# Mutations at the interface between a nanobody and an Oceanobacillus helix-turn-helix protein

The target was a helix-turn-helix conjugative transposon-like domain-containing protein from Oceanobacillus, or possibly one domain of it. The binding site lay mostly on helices and mixed hydrophobic side chains with polar and charged ones.

Target sequence: MTKLIELTKRVQLDNDLDSLETILHLFEPKMKQSLLQTNYQEREDLLQELQIKTIDIIRNYDWTKGYTFWEYTEKIQSEFYSTYQEAN

Starting nanobody: QVQLVESGGGLVQAGGSLRLSCAASGSSMIILLMGWYRQAPGKQREVVATSDIFGKTNYADSVKGRFTISRDNDKNTVDLQMNNLKPEDTADYYCRANIYRSGRPARDYWGQGTQVTVSS

Predicted complex (target, then binder):
Amino acid sequence: MTKLIELTKRVQLDNDLDSLETILHLFEPKMKQSLLQTNYQEREDLLQELQIKTIDIIRNYDWTKGYTFWEYTEKIQSEFYSTYQEAN
Amino acid sequence: QVQLVESGGGLVQAGGSLRLSCAASGSSMIILLMGWYRQAPGKQREVVATSDIFGKTNYADSVKGRFTISRDNDKNTVDLQMNNLKPEDTADYYCRANIYRSGRPARDYWGQGTQVTVSS
């Protein structure tokens, strides 16, 4: 349950590309699920947009504010919904 | 299908400048790292300069202060500005990119290379 926070710290503090890749893999099913209601032809572009937004969230997450794992996950997922709404 | 295409090589006199460019093409790419490597005849391929997705750059000691790497994330390009070229910079220059694509581990892709020749 703390793996996401540890990976995020490695990305922020060490610029660890392996940790970033791991985080992208962890959220890939959720990203793809959020795109199921979009136009098939737009999904590749929207997936890349979600990946970029996820990277921005990871880089800017302030773990010193005591966010729980669930709050951090919810923040990332809310960006998926925001991206989906803008595409529609 | 990912492709890397280099351009900008050629013949130049010592003290001159060249700018290499590499463009990555493909869909659903997150490019974690792009950079330039070189290989002179009879030598092993060596890193010249890299730029990662966070904007961190690294240079070989032999090129610091003379070469500048720049990356454009919108165009998926990486350029190498080479100033004050020396005969020892003569080599084949290769673009490398480490690219994450959905459903697979990140992989290295290489261009076919562009020749740089520096005459004395």

All structures and changes in binding were computed by structure prediction, without laboratory measurement. Residues are numbered sequentially along each chain, not by an antibody scheme.

Initially, the binder's CDR1 loop met target Glu44, Gln48 and Gln51, CDR2 covered a patch around target Leu17, and CDR3 ran along the target from Glu21 to Lys32.

## 1. Arginine 104 to glutamate

The binder's Arg104, in CDR3, only grazed target Glu21 and His25. Changing it to glutamate left predicted affinity about the same, and the starting design was retained. Glu104 still brushed His25, suggesting a peripheral position. Elsewhere, binder Ser28 gained a hydrogen bond to target Glu44, while binder Tyr100 lost one to His25.

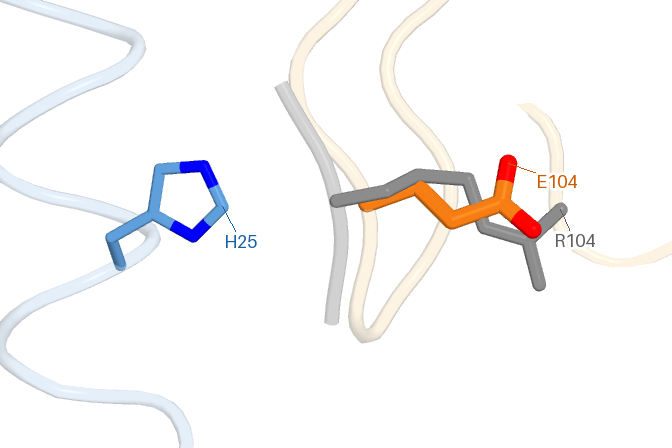
Arginine 104 to glutamate beside target His25, with the old side chain gray, the new one orange and the target blue. Throughout, dashed lines are the polar contacts of just the one model drawn; only those that persist from model to model count as bonds in the text.

## 2. Positions 54, 100, 105 and 106

This variant changed phenylalanine 54 to leucine, tyrosine 100 to tryptophan, proline 105 to histidine and alanine 106 to proline. Phe54 had packed against target Val11, Asn15, Leu17, Leu20 and Arg59. Tyr100 lay on target Glu21, Leu24 and His25, hydrogen-bonding to His25 and Glu28. Pro105 was marginal, and the Ala106 backbone bonded to Glu21.

The combination was expected to reduce affinity sharply. No reliable complex was predicted. Disturbing two well-packed aromatic residues was a plausible cause, although no mutation was isolated.

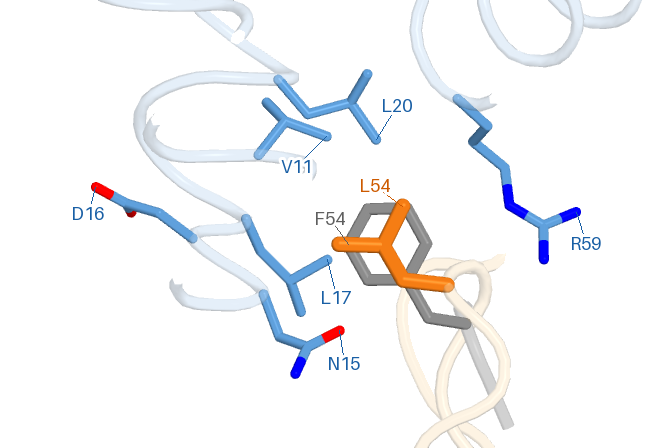
Phenylalanine 54 to leucine among target Val11, Asn15, Leu17, Leu20 and Arg59.

## 3. Alanine 106 to serine

Binder Ala106 held target Glu21 through a backbone hydrogen bond. Serine made little difference to expected affinity and was not adopted. Its hydroxyl added a bond to Glu21, perhaps offset by the loss of bonds from binder Ser27 and Ser102 to target Glu44 and Lys32, respectively.

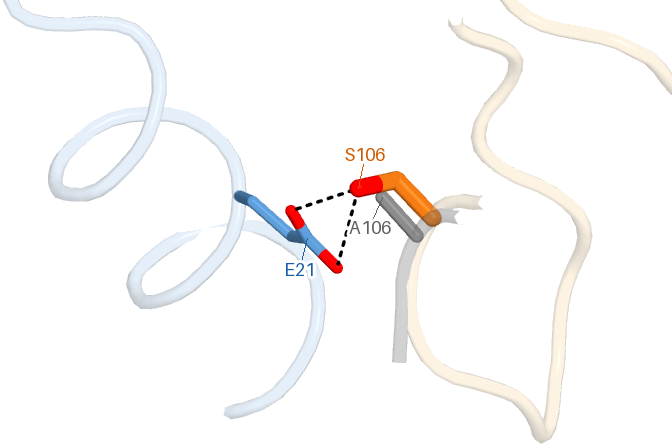
Alanine 106 to serine beside target Glu21.

## 4. Positions 27, 29, 32 and 100

The mutations were serine 27 to lysine, methionine 29 to asparagine, leucine 32 to valine and tyrosine 100 to lysine. Ser27 had bonded to target Glu44 and the Met29 backbone to target Gln48. Leu32 skirted target Leu17, Leu20 and Glu21, while Tyr100 spanned Glu21 to Glu28.

A large loss of affinity was predicted, and the binder could not be placed with confidence. Removing the tyrosine ring may have contributed, despite the acidic partners available to lysine.

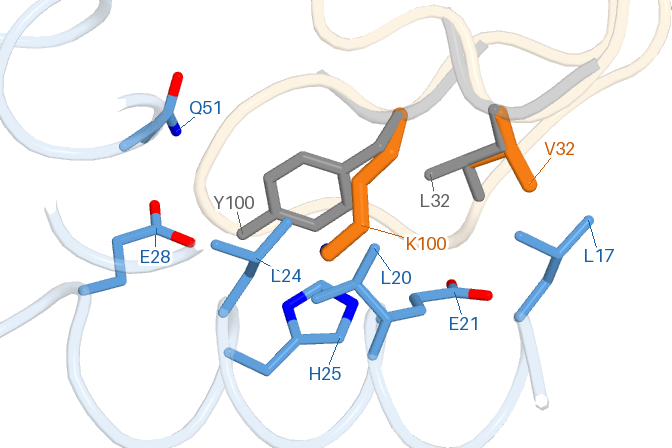
Tyrosine 100 to lysine and leucine 32 to valine, laid onto the earlier pose near target Leu17, Glu21, Leu24 and Glu28.

## 5. Glycine 103 to serine

Binder Gly103 bonded to target Glu28 through its backbone. Serine was expected to enhance affinity, and this variant became the best design so far. The backbone bond survived, and the new hydroxyl also reached Glu28, probably helping because a small donor suits a carboxylate. Binder Ser28 gained contacts with target Glu44 and Asp45, and the binder's Arg101 backbone bonded to target His25, although binder Ser102 lost its bond to target Lys32.

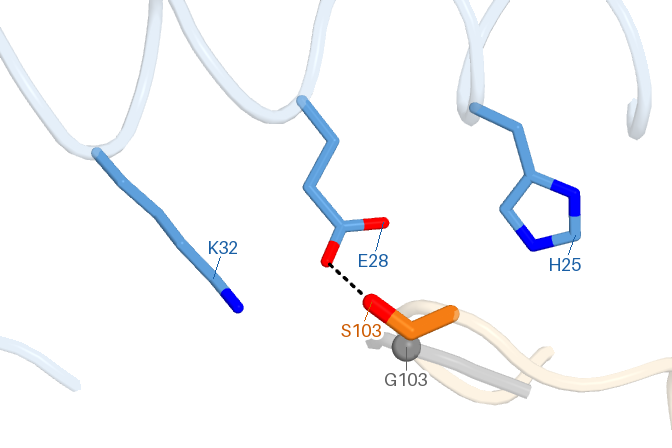
Glycine 103 to serine with target His25, Glu28 and Lys32.

## 6. Arginine 104 to glutamate alongside Ser103

In the Ser103 design, the binder's Arg104 backbone bonded to target His25. Here glutamate was expected to reduce affinity greatly, and no dependable pose emerged. Since the same mutation had been neutral earlier, Ser103 may have set the loop where extra negative charge near the acidic helix was harder to accommodate.

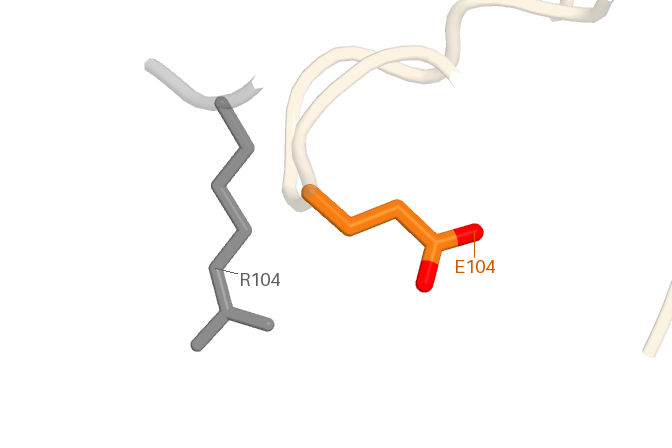
Arginine 104 to glutamate, laid onto the earlier pose, with no target residue close enough to draw.

## 7. Methionine 29 to leucine

Binder Met29 made a backbone hydrogen bond to target Gln48. Predicted affinity fell with leucine, which only grazed Gln48. Neighbouring Ser28 also lost its hold on target Glu44 and Asp45, suggesting that CDR1 had shifted in this sequence context.

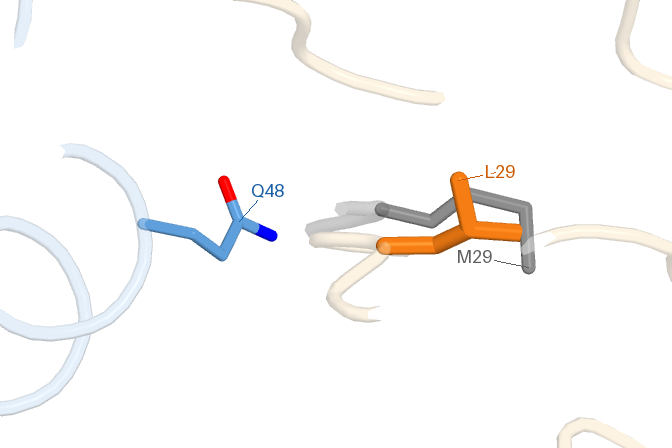
Methionine 29 to leucine beside target Gln48.

## 8. Serine 28 to glutamine

Binder Ser28 rested against target Glu44 and Gln48 and bonded to Asp45. Glutamine was expected to reduce affinity. It kept the Glu44 and Asp45 contacts but no longer packed against Gln48. Although binder Ser103 gained a bond to target Lys32, binder Arg101 and Arg104 lost their backbone bonds to target His25, so the longer side chain may have nudged the whole nanobody.

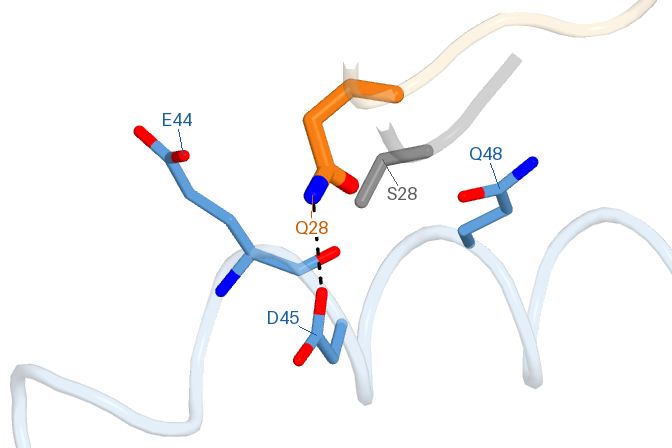
Serine 28 to glutamine with target Glu44, Asp45 and Gln48.

## 9. Serine 103 to aspartate

Binder Ser103 engaged target Glu28 through both backbone and hydroxyl. With aspartate, expected affinity dropped steeply, and the binding geometry became uncertain. Replacing a donor with a carboxylate probably introduced repulsion from Glu28.

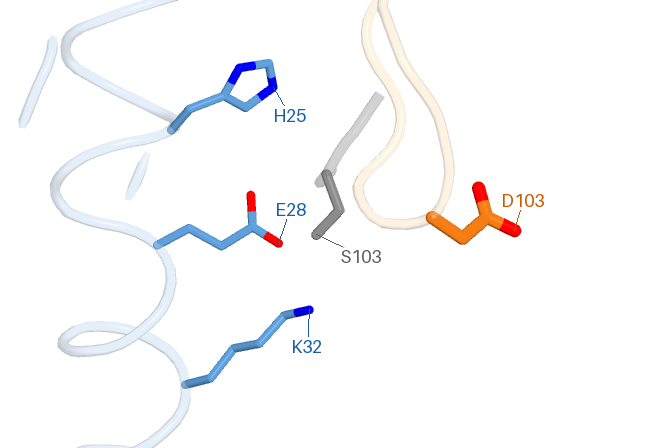
Serine 103 to aspartate, laid onto the earlier pose near target His25, Glu28 and Lys32.

## 10. Serine 28 to asparagine

Asparagine replaced the binder serine that touched target Glu44, Asp45 and Gln48. The mutation was expected to reduce affinity. Asn28 made only a backbone bond to Gln48, and the CDR3 backbone bonds to target His25 again disappeared. Both amides seemed to fit less well than compact serine.

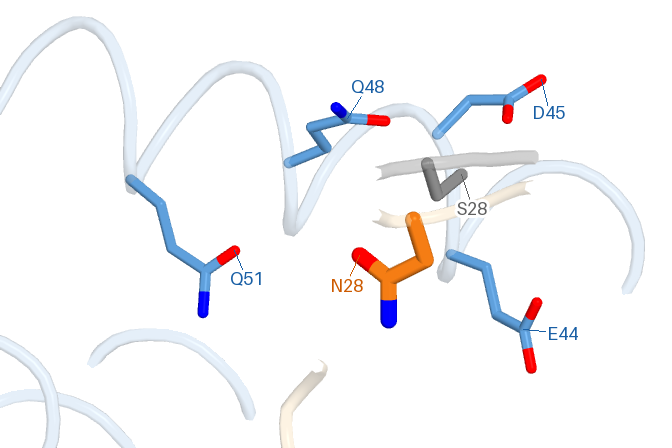
Serine 28 to asparagine with target Glu44, Asp45, Gln48 and Gln51.

## 11. Leucine 32 to isoleucine

Binder Leu32 made only glancing contact with target Leu17 and Leu20. Isoleucine brought a large predicted reduction in affinity. Ile32 packed against target Leu17 and Glu21, and other packing appeared, but binder Tyr100 lost its packing against Glu21 and binder Ser28 released target Glu44 and Asp45. Branching nearer the backbone may have rearranged the interface, though the contacts did not explain so large an effect.

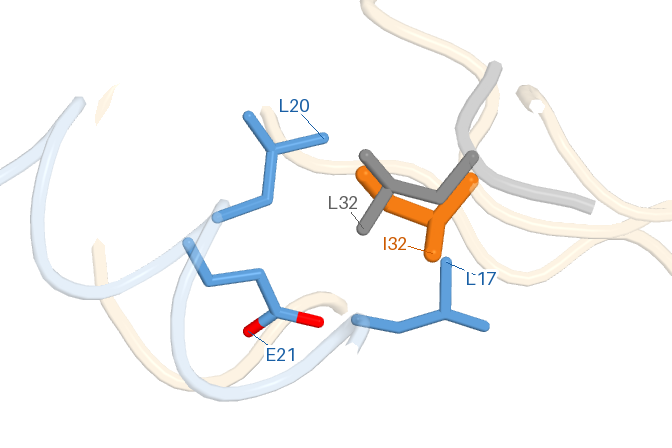
Leucine 32 to isoleucine with target Leu17, Leu20 and Glu21.

## 12. Positions 29, 56, 102 and 106

This variant changed methionine 29 to leucine, lysine 56 to serine, serine 102 to phenylalanine and alanine 106 to serine. The Met29 and Ala106 backbones had bonded to target Gln48 and Glu21, respectively. Lys56 lay against target Asn15, and Ser102 sat loosely near target Glu28, Lys32 and Leu47.

Together the mutations were expected to enhance affinity, and all four joined Ser103 in the best design so far. Phe102 packed against target Glu28, Met31 and Leu47, Ser106 added a bond to Glu21, Leu29 kept the backbone bond, and Ser56 largely withdrew from Asn15. The ring's cover of hydrophobic surface was a plausible explanation, since Leu29 alone had been unfavourable and Ser106 neutral, but its contribution was never isolated.

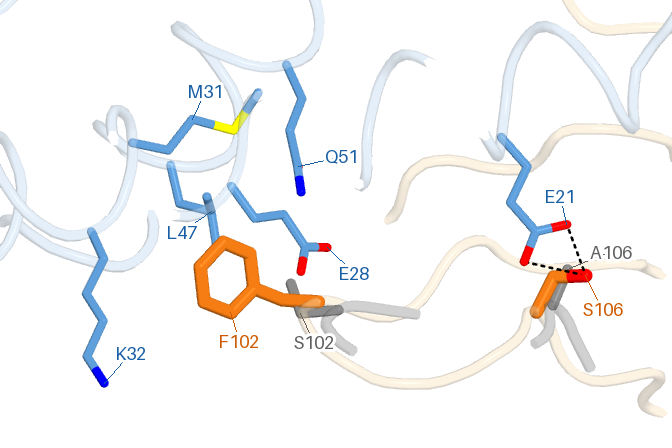
Serine 102 to phenylalanine and alanine 106 to serine with target Glu21, Glu28, Met31 and Leu47.

## 13. Leucine 33 to asparagine

Binder Leu33 packed against target Leu17. Asparagine was expected to reduce affinity severely, and no trustworthy complex was obtained. A polar amide was probably a poor partner for the target's hydrocarbon side chain.

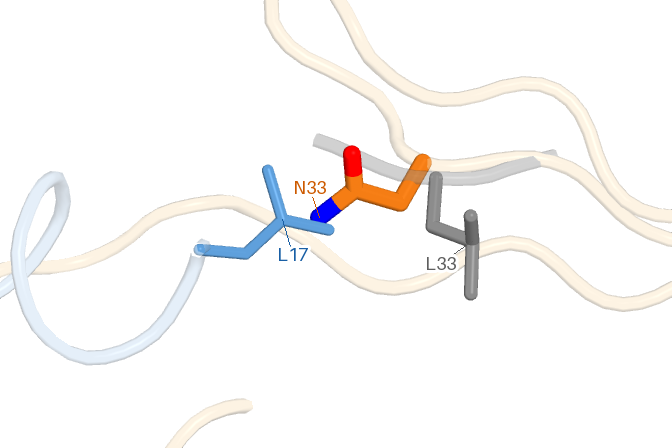
Leucine 33 to asparagine, laid onto the earlier pose beside target Leu17.

## 14. Positions 32, 56, 100 and 105

The mutations were leucine 32 to alanine, serine 56 to leucine, tyrosine 100 to phenylalanine and proline 105 to leucine. Only Tyr100 had been closely engaged, lying on target Glu21, Leu24, His25 and Gln51 and bonding to His25 and Glu28.

Predicted affinity fell far below that of the best design so far, with the binder's placement unresolved. Losing the tyrosine hydroxyl may have mattered, as may freeing the loop from proline's constraint.

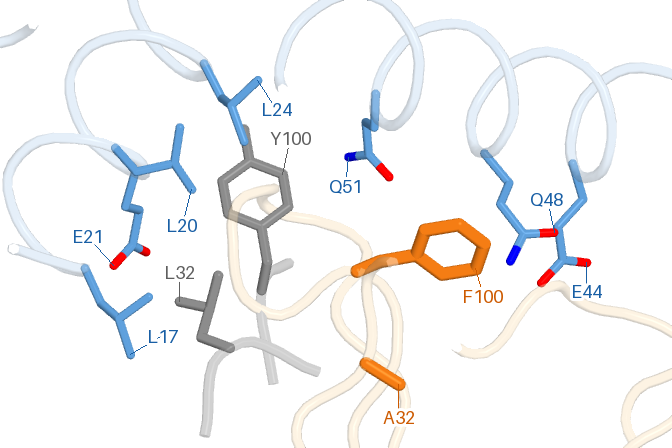
Tyrosine 100 to phenylalanine and leucine 32 to alanine with target residues including Leu17, Glu21, Leu24 and Gln51.

## 15. Positions 30, 52, 54 and 103

This variant changed isoleucine 30 to asparagine, aspartate 52 to glutamate, phenylalanine 54 to histidine and serine 103 to alanine. Ile30 had touched target Gln51, Asp52 and Phe54 the target's Leu17 patch, and Ser103 target Glu28.

The set was expected to reduce affinity greatly and gave no reliable pose. Greater polarity at positions 30 and 54 and loss of the serine hydroxyl were possible causes that could not be separated.

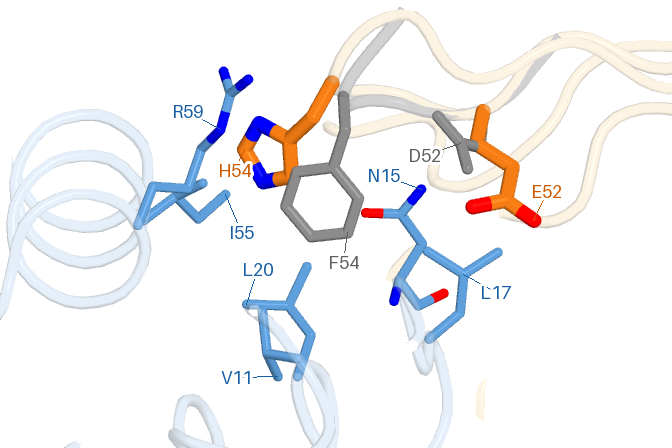
Phenylalanine 54 to histidine and aspartate 52 to glutamate, laid onto the earlier pose near target Val11, Leu17, Leu20 and Arg59.

## 16. Positions 28, 53, 102 and 103

The mutations were serine 28 to proline, isoleucine 53 to threonine, phenylalanine 102 to tyrosine and serine 103 to aspartate. Ser28 had rested on target Glu44 and Gln48, and Ile53 brushed target Leu17, Leu20 and Ile55. Phe102 covered target Glu28, Met31 and Leu47, while Ser103 bonded to Glu28.

A steep decline in affinity was expected, and the complex could not be modelled confidently. Asp103 was a likely contributor, having been strongly unfavourable alone.

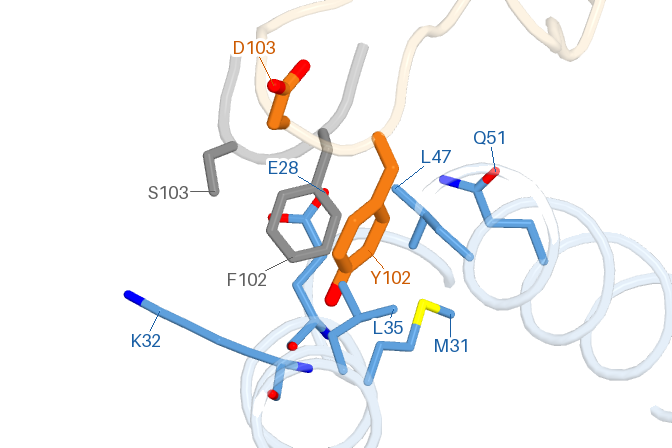
Phenylalanine 102 to tyrosine and serine 103 to aspartate, laid onto the earlier pose near target Glu28, Met31, Lys32 and Leu47.

## The best design and what the predictions favoured

Variant 12 was best overall, carrying Leu29, Ser56, Phe102, Ser103 and Ser106. These mutations were expected to enhance affinity greatly over the start, although the interface was predicted with only moderate confidence.

Final nanobody: QVQLVESGGGLVQAGGSLRLSCAASGSSLIILLMGWYRQAPGKQREVVATSDIFGSTNYADSVKGRFTISRDNDKNTVDLQMNNLKPEDTADYYCRANIYRFSRPSRDYWGQGTQVTVSS

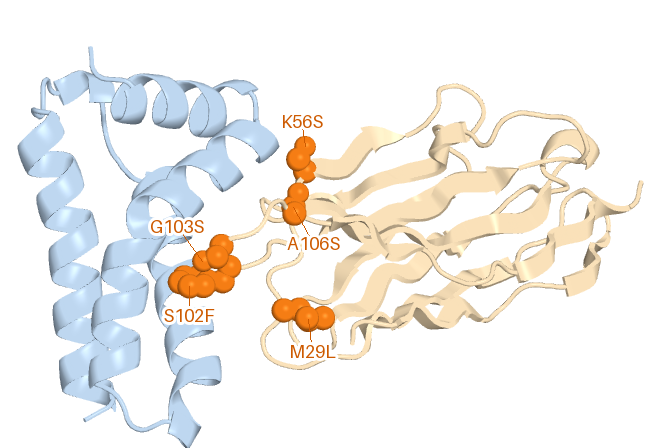
The final complex, with the target pale blue, the binder pale orange and side chains differing from the start as orange spheres.

In CDR3, the predictions favoured aromatic packing combined with neutral hydrogen-bond donors facing the target's glutamates. Binder Ser103, opposite target Glu28, had the clearest support. Tyr100 supplied both ring and hydroxyl, while Phe102, over target Met31 and Leu47, and Ser106, beside target Glu21, were favoured as part of a combination. Elsewhere, the preferred binder kept hydrophobic Leu33 and Phe54 on the target's Leu17 patch, leucine at position 32, and a small serine at position 28.

The predictions argued against acidic residues at binder position 103 or, with Ser103 present, at 104, and against amides at 28 or 33 and isoleucine at 32. Every variant replacing Phe54 or Tyr100 also fared far worse, though each carried other mutations.